Sequence changes in a minibinder against octanoyltransferase

The target was octanoyltransferase from Pseudomonadota: MLLAPIVRHLGRVDYEPTWRAMQSFTAERGPDTPDELWLLEHPPVFTLGQAGKREHILTDLGIPVIAIDRGGQVTYHGPGQVVVYVLLDLRRRGYGVKELVRRLEQAVIDLLAGFGVVAERRAGAPGVYVNEAKIAALGLRIKNGCSYHGLVLNVAMDLTPFSAINPCGYEGLAVTQTSDLGIALPSAEMGERLLYCLVKMVTM

The starting binder had 69 residues: DQEIIDELYEKLEKFTEENGIEYYKNENGTYIFPDVEDEKEMKLLDLVVELEKYPESGFDFLLGGDIED

In silico complex, binder last:
């Protein structure tokens, strides 16, 4: 039986110090360090993954832009988006990044199914989709066999900033959130339910 | 030690060749492994961890082809 990760509730925290904390945790952890999941939200911020370009942000909304070390393109975080950072020793867990992505996606799918919402994956496009709109996004980095960054679930946020991004010149990604799908729970409660599903899925 | 680092790079590249693992390097010199089977992924992680012990190597990598958000 693999150990369940330690869950930490960080509240609303600034992006960059939290990113640096993830980097430090990953660099300093040893073989016996427990895995962790961090539940939180961020003030408004655009992040550029390694495939992201500043030109993919089409409108100056006064929102900070931070270039970071995760894979992927540009995305947005803001209040009402549940963020869970996933800090796992993959060698100890016995699965790789592909399987971790599948497990993270499944946790969201299972969560939404509990509310009667059918969600799906898309081949070649990590994340979780409802009616062709992305409701959860994933971005991961692996260092020393250990993951950091994680996933987000859109709950009750201002989605307008998503319309200001257009990765790789492609039309803007349609996004949705649980509050627009008839799920009335606030982000704090949705976060707890997501954590329950995540602990189950990463531990299996 | 640069001799150990060079040996580890050779071991990594030999492992990828022997196992049919495709990779490329981006403009920063980061190794990008766009599609690695789960079983081979774990062995790849064992090798890259050895290079990561040497920060002076400048070694860096991404699995799964820039996990998209």
């Amino acid at each position: 039986m693999l150990l369940a990760p330690i869950v930490r509730h960080l509240g609303r925290v600034d992006y960059e110090p939290t990113w640096r904390a993830m980097q430090s945790f990953t660099a300093e952890r040893g073989p016996d360090t427990p895995d962790e999941l961090w539940l939180l939200e961020h003030p408004p911020v655009f992040t550029l993954g390694q495939a992201g370009k500043r030109e993919h942000i089409l409108t100056d909304l006064g929102i900070p832009v931070i270039a970071i070390d995760r894979g992927g393109q540009v995305t947005y975080h803001g209040p009402g988006q549940v963020v869970v950072y996933v800090l796992l020793d993959l060698r100890r867990r016995g699965y790789g990044v592909k399987e971790l992505v599948r497990r993270l996606e499944q946790a969201v799918i299972d969560l939404l199914a509990g509310f009667g919402v059918v969600a799906e994956r898309r081949a070649g496009a990590p994340g979780v989709y409802v009616n062709e709109a992305k409701i959860a996004a994933l971005g991961l980095r692996i260092k020393n066999g250990c993951s950091y960054h994680g996933l987000v679930l859109n709950v009750a946020m201002d989605l307008t900033p998503f319309s200001a991004i257009n990765p790789c010149g492609y039309e803007g990604l349609a996004v949705t959130q649980t509050s627009d799908l008839g799920i009335a729970l606030p982000s704090a409660e949705m976060g707890e339910r997501l954590l329950y599903c995540l602990v189950k899925m990463v531990t299996m | 030690d640069q001799e150990i680092i060079d040996e580890l790079y050779e071991k990594l590249e030999k492992f990828t060749e022997e196992n049919g693992i495709e990779y490329y390097k981006n403009e920063n010199g980061t190794y990008i492994f766009p599609d690695v089977e789960d079983e081979k992924e774990m062995k790849l992680l064992d090798l890259v961890v050895e290079l990561e012990k040497y920060p002076e190597s400048g070694f860096d990598f991404l699995l799964g082809g820039d996990i998209e958000d």

The target site combined basic side chains (Arg91, Lys98, Arg141, Lys143), hydrophobic ones (Val97, Val101, Pro126, Leu138, Ile142) and a loop containing Gly71 and Gly72. The binder met it mainly through its second helix, third strand and C-terminal tail. All structures and outcomes here were computed, and none was measured. Each round changed the template, meaning the best design so far.

Round 1. Glu52 to Pro and Asp60 to Thr were made together. Glu52 had touched target Lys143 and hydrogen-bonded to the Asn144 backbone, while Asp60 formed salt bridges with target Arg141 and Lys143. The pair was predicted to be very damaging. No reliable binding pose emerged, plausibly because proline disturbed the helix and threonine could not replace the charge pairing.

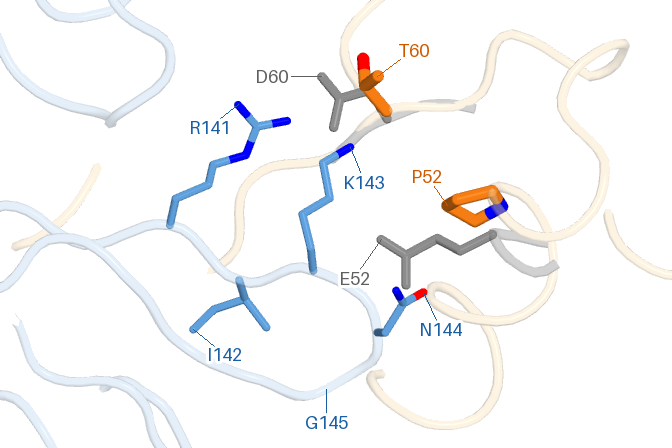
Glu52 to Pro and Asp60 to Thr, overlaid on the template pose near target Arg141, Lys143 and Asn144, with old side chains gray, new ones orange and target residues blue. Each close-up shows one of several predicted models, with close polar atoms joined by dashes; some don't hold up in repeat predictions, and the text doesn't count them.

Round 2. The changes were Asn26 to Met, Leu62 to Ser and Asp66 to Ser. Asn26 had grazed target Gln50, Leu62 lay against target Gln50 and Arg141, and Asp66 met target Gly71. The variant ranked lower and could not be placed with confidence. Serine may have offered too little surface at position 62.

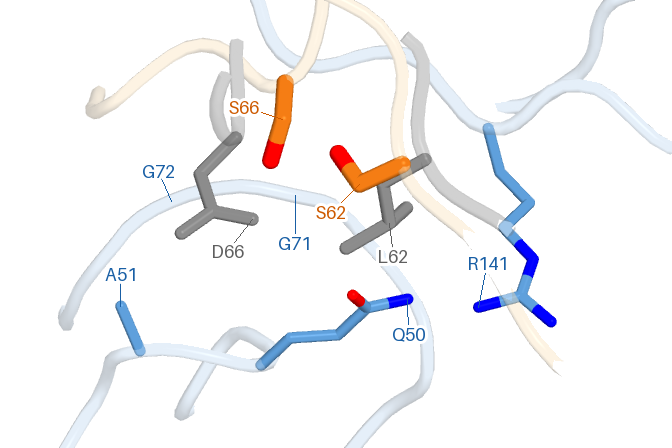
Asp66 to Ser and Leu62 to Ser, with target Gln50, Gly71 and Arg141.

Round 3. Asp46 to Ala, Phe61 to Leu and Ile67 to Leu came next. Asp46 had paired with target Arg91, Phe61 rested on target Ile142, and Ile67 touched target Val101 while making a backbone hydrogen bond to Gly72. The set was predicted to be harmful. Leu67 reached target Val101, Pro126 and Leu140, but Ala46 and Leu61 made only faint contacts. The lost salt bridge probably contributed.

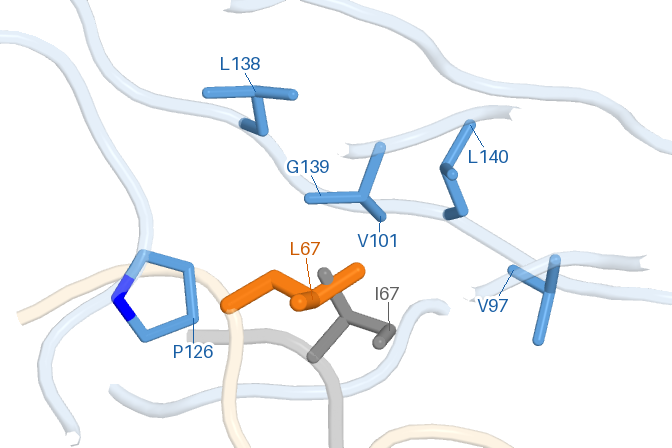
Ile67 to Leu, with target Val101, Pro126 and Leu140.

Round 4. Met42 to Leu accompanied Asp46 to Glu and Glu68 to Ala. Met42 had covered target Arg91, Gly94 and Tyr95, Asp46 paired with that arginine, and Glu68 made only glancing contacts. The combination was predicted to be neutral and was not kept. Leu42 preserved the packing, Ala68 remained marginal, and Glu46 lost the salt bridge. Binder Asp38 shifted from the like-charged target Glu99 toward Lys98, perhaps compensating.

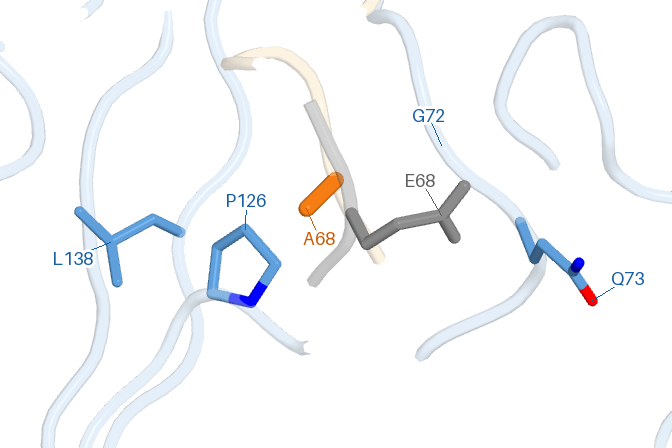
Glu68 to Ala, with target Gly72, Gln73, Pro126 and Leu138.

Round 5. This round combined Glu52 to Asp, Asp66 to Gln and Asp69 to Trp. Glu52 had bonded to the target Asn144 backbone, Asp66 touched target Gly71, and the binder's Asp69 backbone bonded to target Lys134. The design ranked far lower, with no dependable pose. Aspartate may have been too short at 52, or tryptophan too bulky at the terminus.

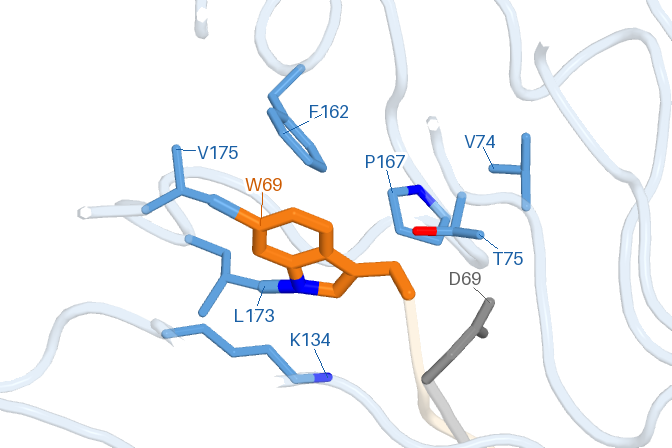
Asp69 to Trp, with target Thr75, Lys134 and Phe162.

Round 6. Glu52 to Asp was paired with Ile67 to Trp. The old residues had hydrogen-bonded to the backbones of target Asn144 and Gly72, respectively. These changes were predicted to be strongly deleterious, and the binder's placement was uncertain. The recurrence cast suspicion on Asp52, although both variants carrying it also added a large tryptophan.

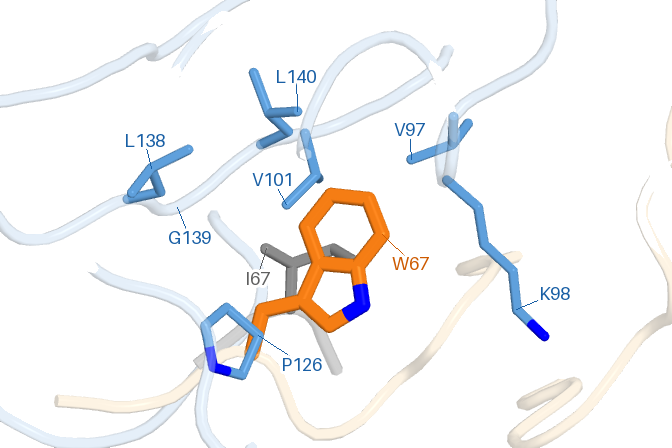
Ile67 to Trp, with target Val101, Pro126 and Leu140.

Round 7. The changes were Leu62 to Phe, Ile67 to Leu and Glu68 to Val. Leu62 had contacted target Gln50 and Arg141, Ile67 met target Gly72 and Val101, and Glu68 skimmed target Pro126 and Leu138. This variant ranked higher and became the template. Phe62 kept the same partners, Leu67 made only light contact, and Val68 settled against target Pro126. Valine likely suited that nonpolar surface better than a carboxylate, though its effect was not isolated.

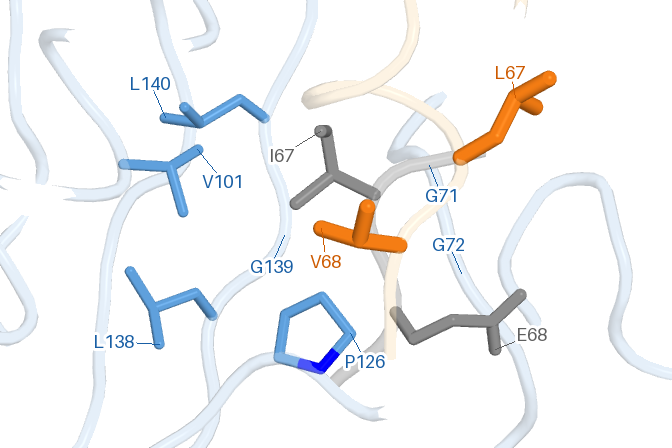
Glu68 to Val and Ile67 to Leu, with target Gly72, Val101 and Pro126.

Round 8. Glu41 to Tyr was combined with the reversion Leu67 to Ile. Glu41 had hydrogen-bonded to the backbone of target Val97 and Lys98, while Leu67 brushed target Gly71 and Gly72. The result was predicted to be very harmful, and no convincing pose remained. Since the starting binder had accommodated Ile67, loss of the glutamate's hydrogen bonds seemed the likelier cause.

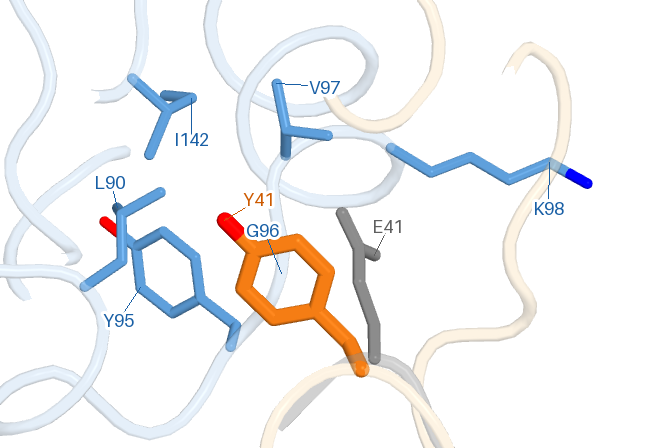
Glu41 to Tyr, with target Gly96, Val97 and Lys98.

Round 9. Asn28 to Lys and Asp69 to Gln followed. Asn28 had no steady partner, while binder Asp69 touched target Gly72, Gln73 and Cys168 and bonded to the Gln73 backbone. Predicted to be beneficial, the pair was carried forward. Lys28 grazed target Gln50, and Gln69 made scattered light contacts. These contacts did not explain the gain.

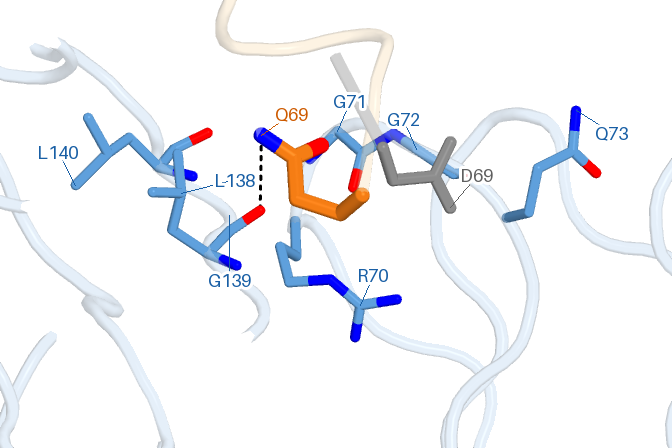
Asp69 to Gln, with target Gly72, Gln73 and Leu138.

Round 10. Phe62 to His was tried with Gln69 to Phe. Phe62 had lain against target Gln50, Gly71 and Arg141, whereas Gln69 was loosely engaged. The variant ranked lower. His62 retained only target Arg141, and Phe69 reached target Pro126, Leu138 and Gly139 as binder Val68 lost its packing there. The new ring may have competed with valine for the same surface.

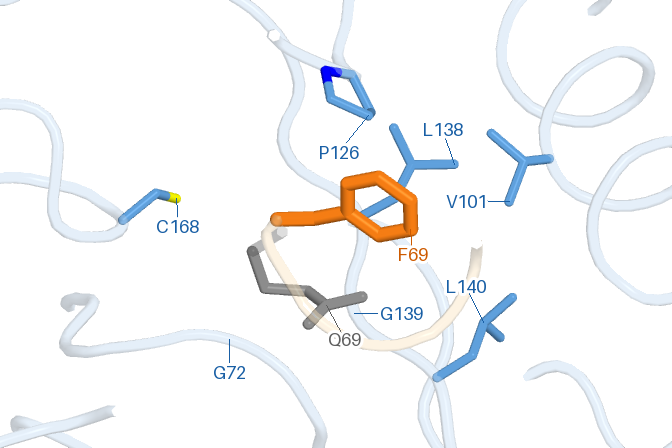
Gln69 to Phe, with target Pro126, Leu138 and Gly139.

Round 11. Phe61 to Ala, Gly64 to Pro and Asp66 to Glu were introduced. Phe61 had rested on target Ile142, Gly64 lacked a steady contact, and Asp66 shared a backbone hydrogen bond with target Gly72. The set was predicted to be advantageous and became the template. The Ala61 backbone bonded to target Arg141, and Glu66 formed a salt bridge with that arginine and a hydrogen bond to the target Ile142 backbone. Pro64 met target Lys98, which also gained a salt bridge from binder Asp38. Glutamate's longer reach and a stiffer loop may both have helped.

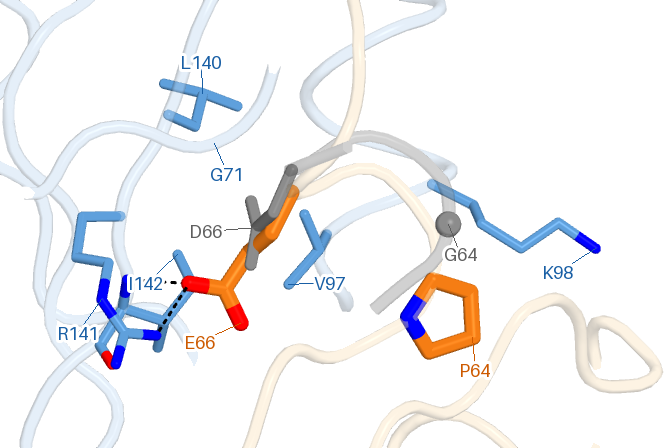
Asp66 to Glu and Gly64 to Pro, with target Lys98, Arg141 and Ile142.

Round 12. The changes were Met42 to Leu, Leu45 to Gln and Ala61 to Met. Met42 and Leu45 had both leaned on target Arg91, and the Ala61 backbone bonded to target Arg141. This design ranked far lower. Met61 kept the bond, but packing on target Arg91 faded, and binder Asp38 and Glu41 lost their bonds to target Lys98. Leu42 had been tolerated in round 4, making polar Gln45 or larger Met61 more suspect.

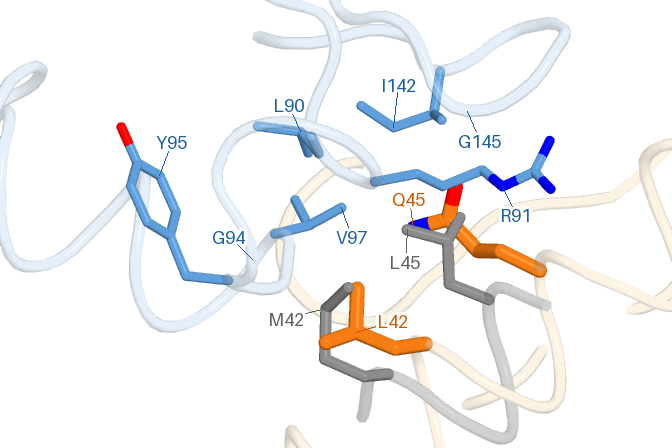
Met42 to Leu and Leu45 to Gln, with target Arg91, Tyr95 and Gly145.

Round 13. Leu45 to Arg, Glu52 to Tyr and Phe62 to Arg replaced residues that had contacted target Arg91, Asn144 and Arg141, respectively. Together they were predicted to be severely damaging. No trustworthy pose was found, possibly because the new arginines faced positive target side chains.

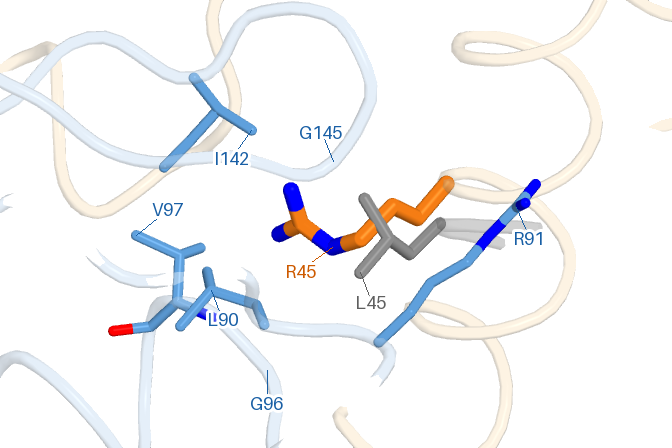
Leu45 to Arg, with target Arg91, Val97 and Ile142.

Round 14. Asp46 to Trp came with Pro64 to Val and Val68 to Tyr. Asp46 had paired with target Arg91, Pro64 touched target Lys98, and Val68 sat among target Val101, Pro126 and Leu138. The variant ranked much lower. All three positions kept those neighbors, but target Arg91 lost its salt bridge and its packing with binder Met42 and Leu45. Tryptophan probably disrupted that cluster.

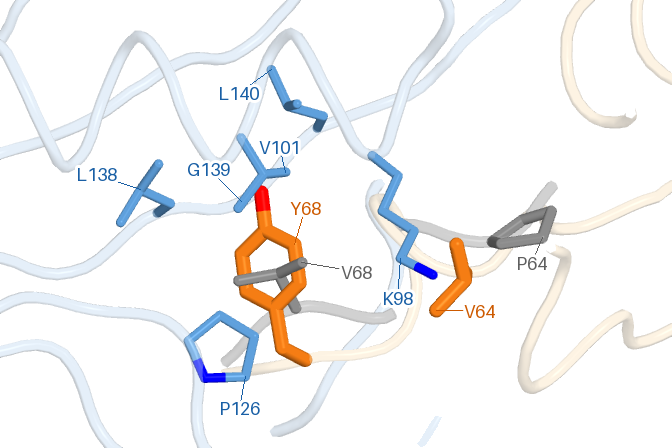
Val68 to Tyr and Pro64 to Val, with target Lys98, Val101 and Pro126.

Round 15. Leu45 to Tyr, Pro64 to Tyr and Gln69 to Thr were combined. Leu45 had touched target Arg91 and Gly145, Pro64 met target Lys98, and Gln69 lay against target Gly72 and Gln73. The set was predicted to be highly deleterious. Tyr45 bonded to the target Val97 backbone, Tyr64 spread onto target Val101 and Pro126, and Thr69 kept a backbone bond to target Lys134. However, binder Asp38 and Glu41 lost their bonds to target Lys98, which may have outweighed the added contacts.

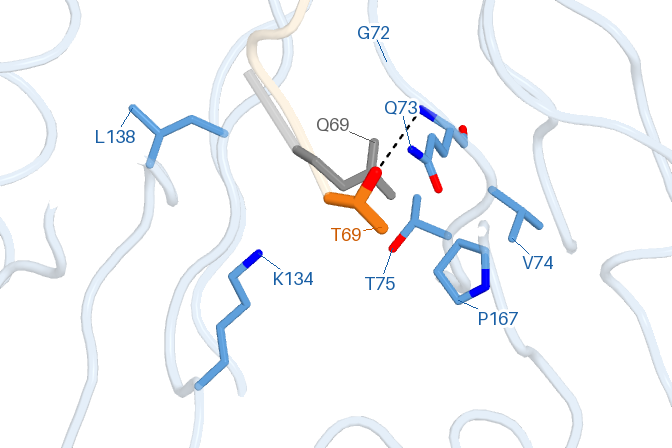
Gln69 to Thr, with target Gly72, Gln73 and Lys134.

Round 16. Asp35 to Tyr and Glu66 to Tyr replaced acids that had paired with target Lys98 and Arg141, respectively. The design ranked far lower. Tyr35 found no steady partner, Tyr66 touched target Gly71, and binder Ala61 lost its hydrogen bond. Neutral rings apparently could not stand in for the two salt bridges.

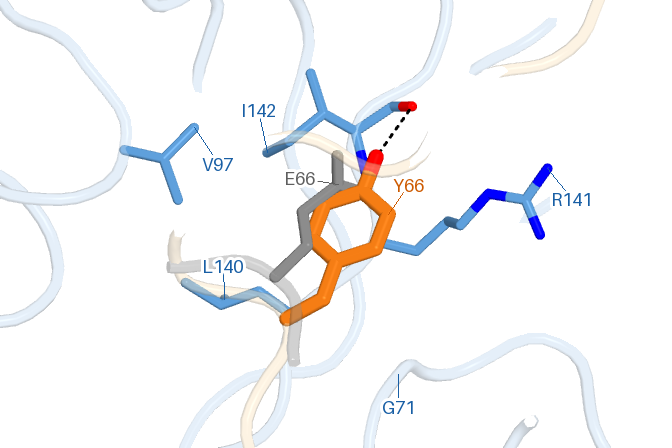
Glu66 to Tyr, with target Gly71, Arg141 and Ile142.

Round 17. The changes were Met42 to Glu, Gly65 to Leu and Glu66 to Tyr. Met42 had covered target Arg91, Gly94 and Tyr95, Gly65 skimmed target Val97, Lys98 and Val101, and Glu66 engaged target Arg141 and Ile142. They were predicted to be very harmful, leaving no reliable pose. Losing Glu66 again was one plausible cause, alongside lost packing at 42 and crowding at 65.

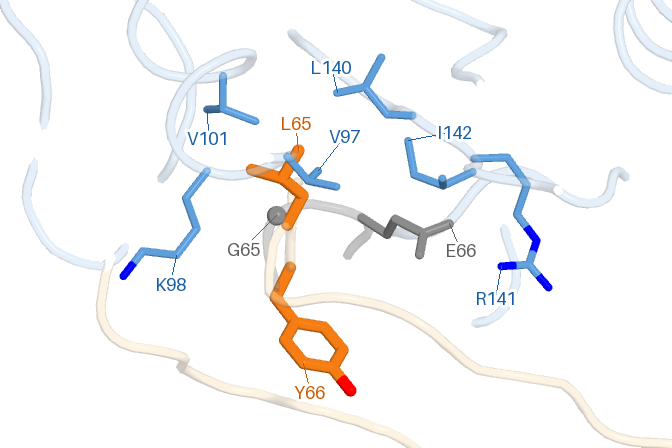
Glu66 to Tyr and Gly65 to Leu, overlaid on the template pose near target Val97, Lys98 and Arg141.

The best design was the round 11 template, which also carried the changes from rounds 7 and 9. It ranked far higher than the start and had a confidently predicted interface: DQEIIDELYEKLEKFTEENGIEYYKNEKGTYIFPDVEDEKEMKLLDLVVELEKYPESGFDAFLPGELVQ

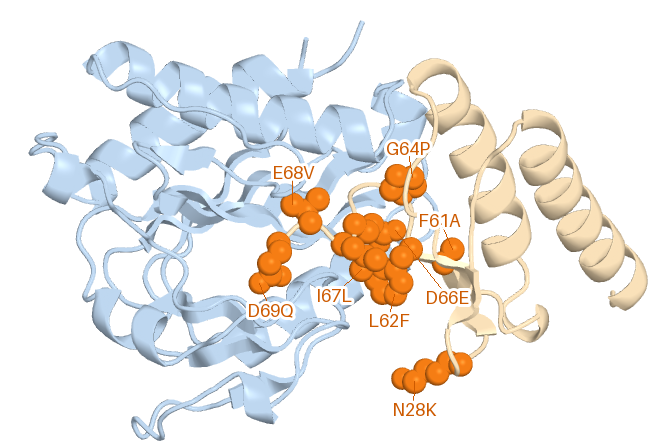
The final complex, with the target pale blue, the binder pale orange and side chains differing from the start as orange spheres.

The predictions favored a binder that set acids against this target's basic residues: Asp35 and Asp38 against target Lys98, Asp46 against target Arg91, Asp60 against target Arg141 and Lys143, and Glu66 against target Arg141. They also favored keeping binder Glu41 and Glu52, which reached the target backbone at Lys98 and Asn144.

For packing, they favored nonpolar Met42, Leu45 and Val49 around target Arg91, aromatic Phe62 against target Gln50 and Arg141, and compact Val68 on target Val101, Pro126 and Leu138. Small Ala61, rigid Pro64 and polar Gln69 completed the preferred strand and tail. Because changes always came in groups, these individual preferences remained inferences. The predictions argued against removing the paired acids, shortening Glu52, putting polar or positive side chains at binder positions 45 and 62, and adding large aromatics at the expense of existing salt bridges and hydrogen bonds.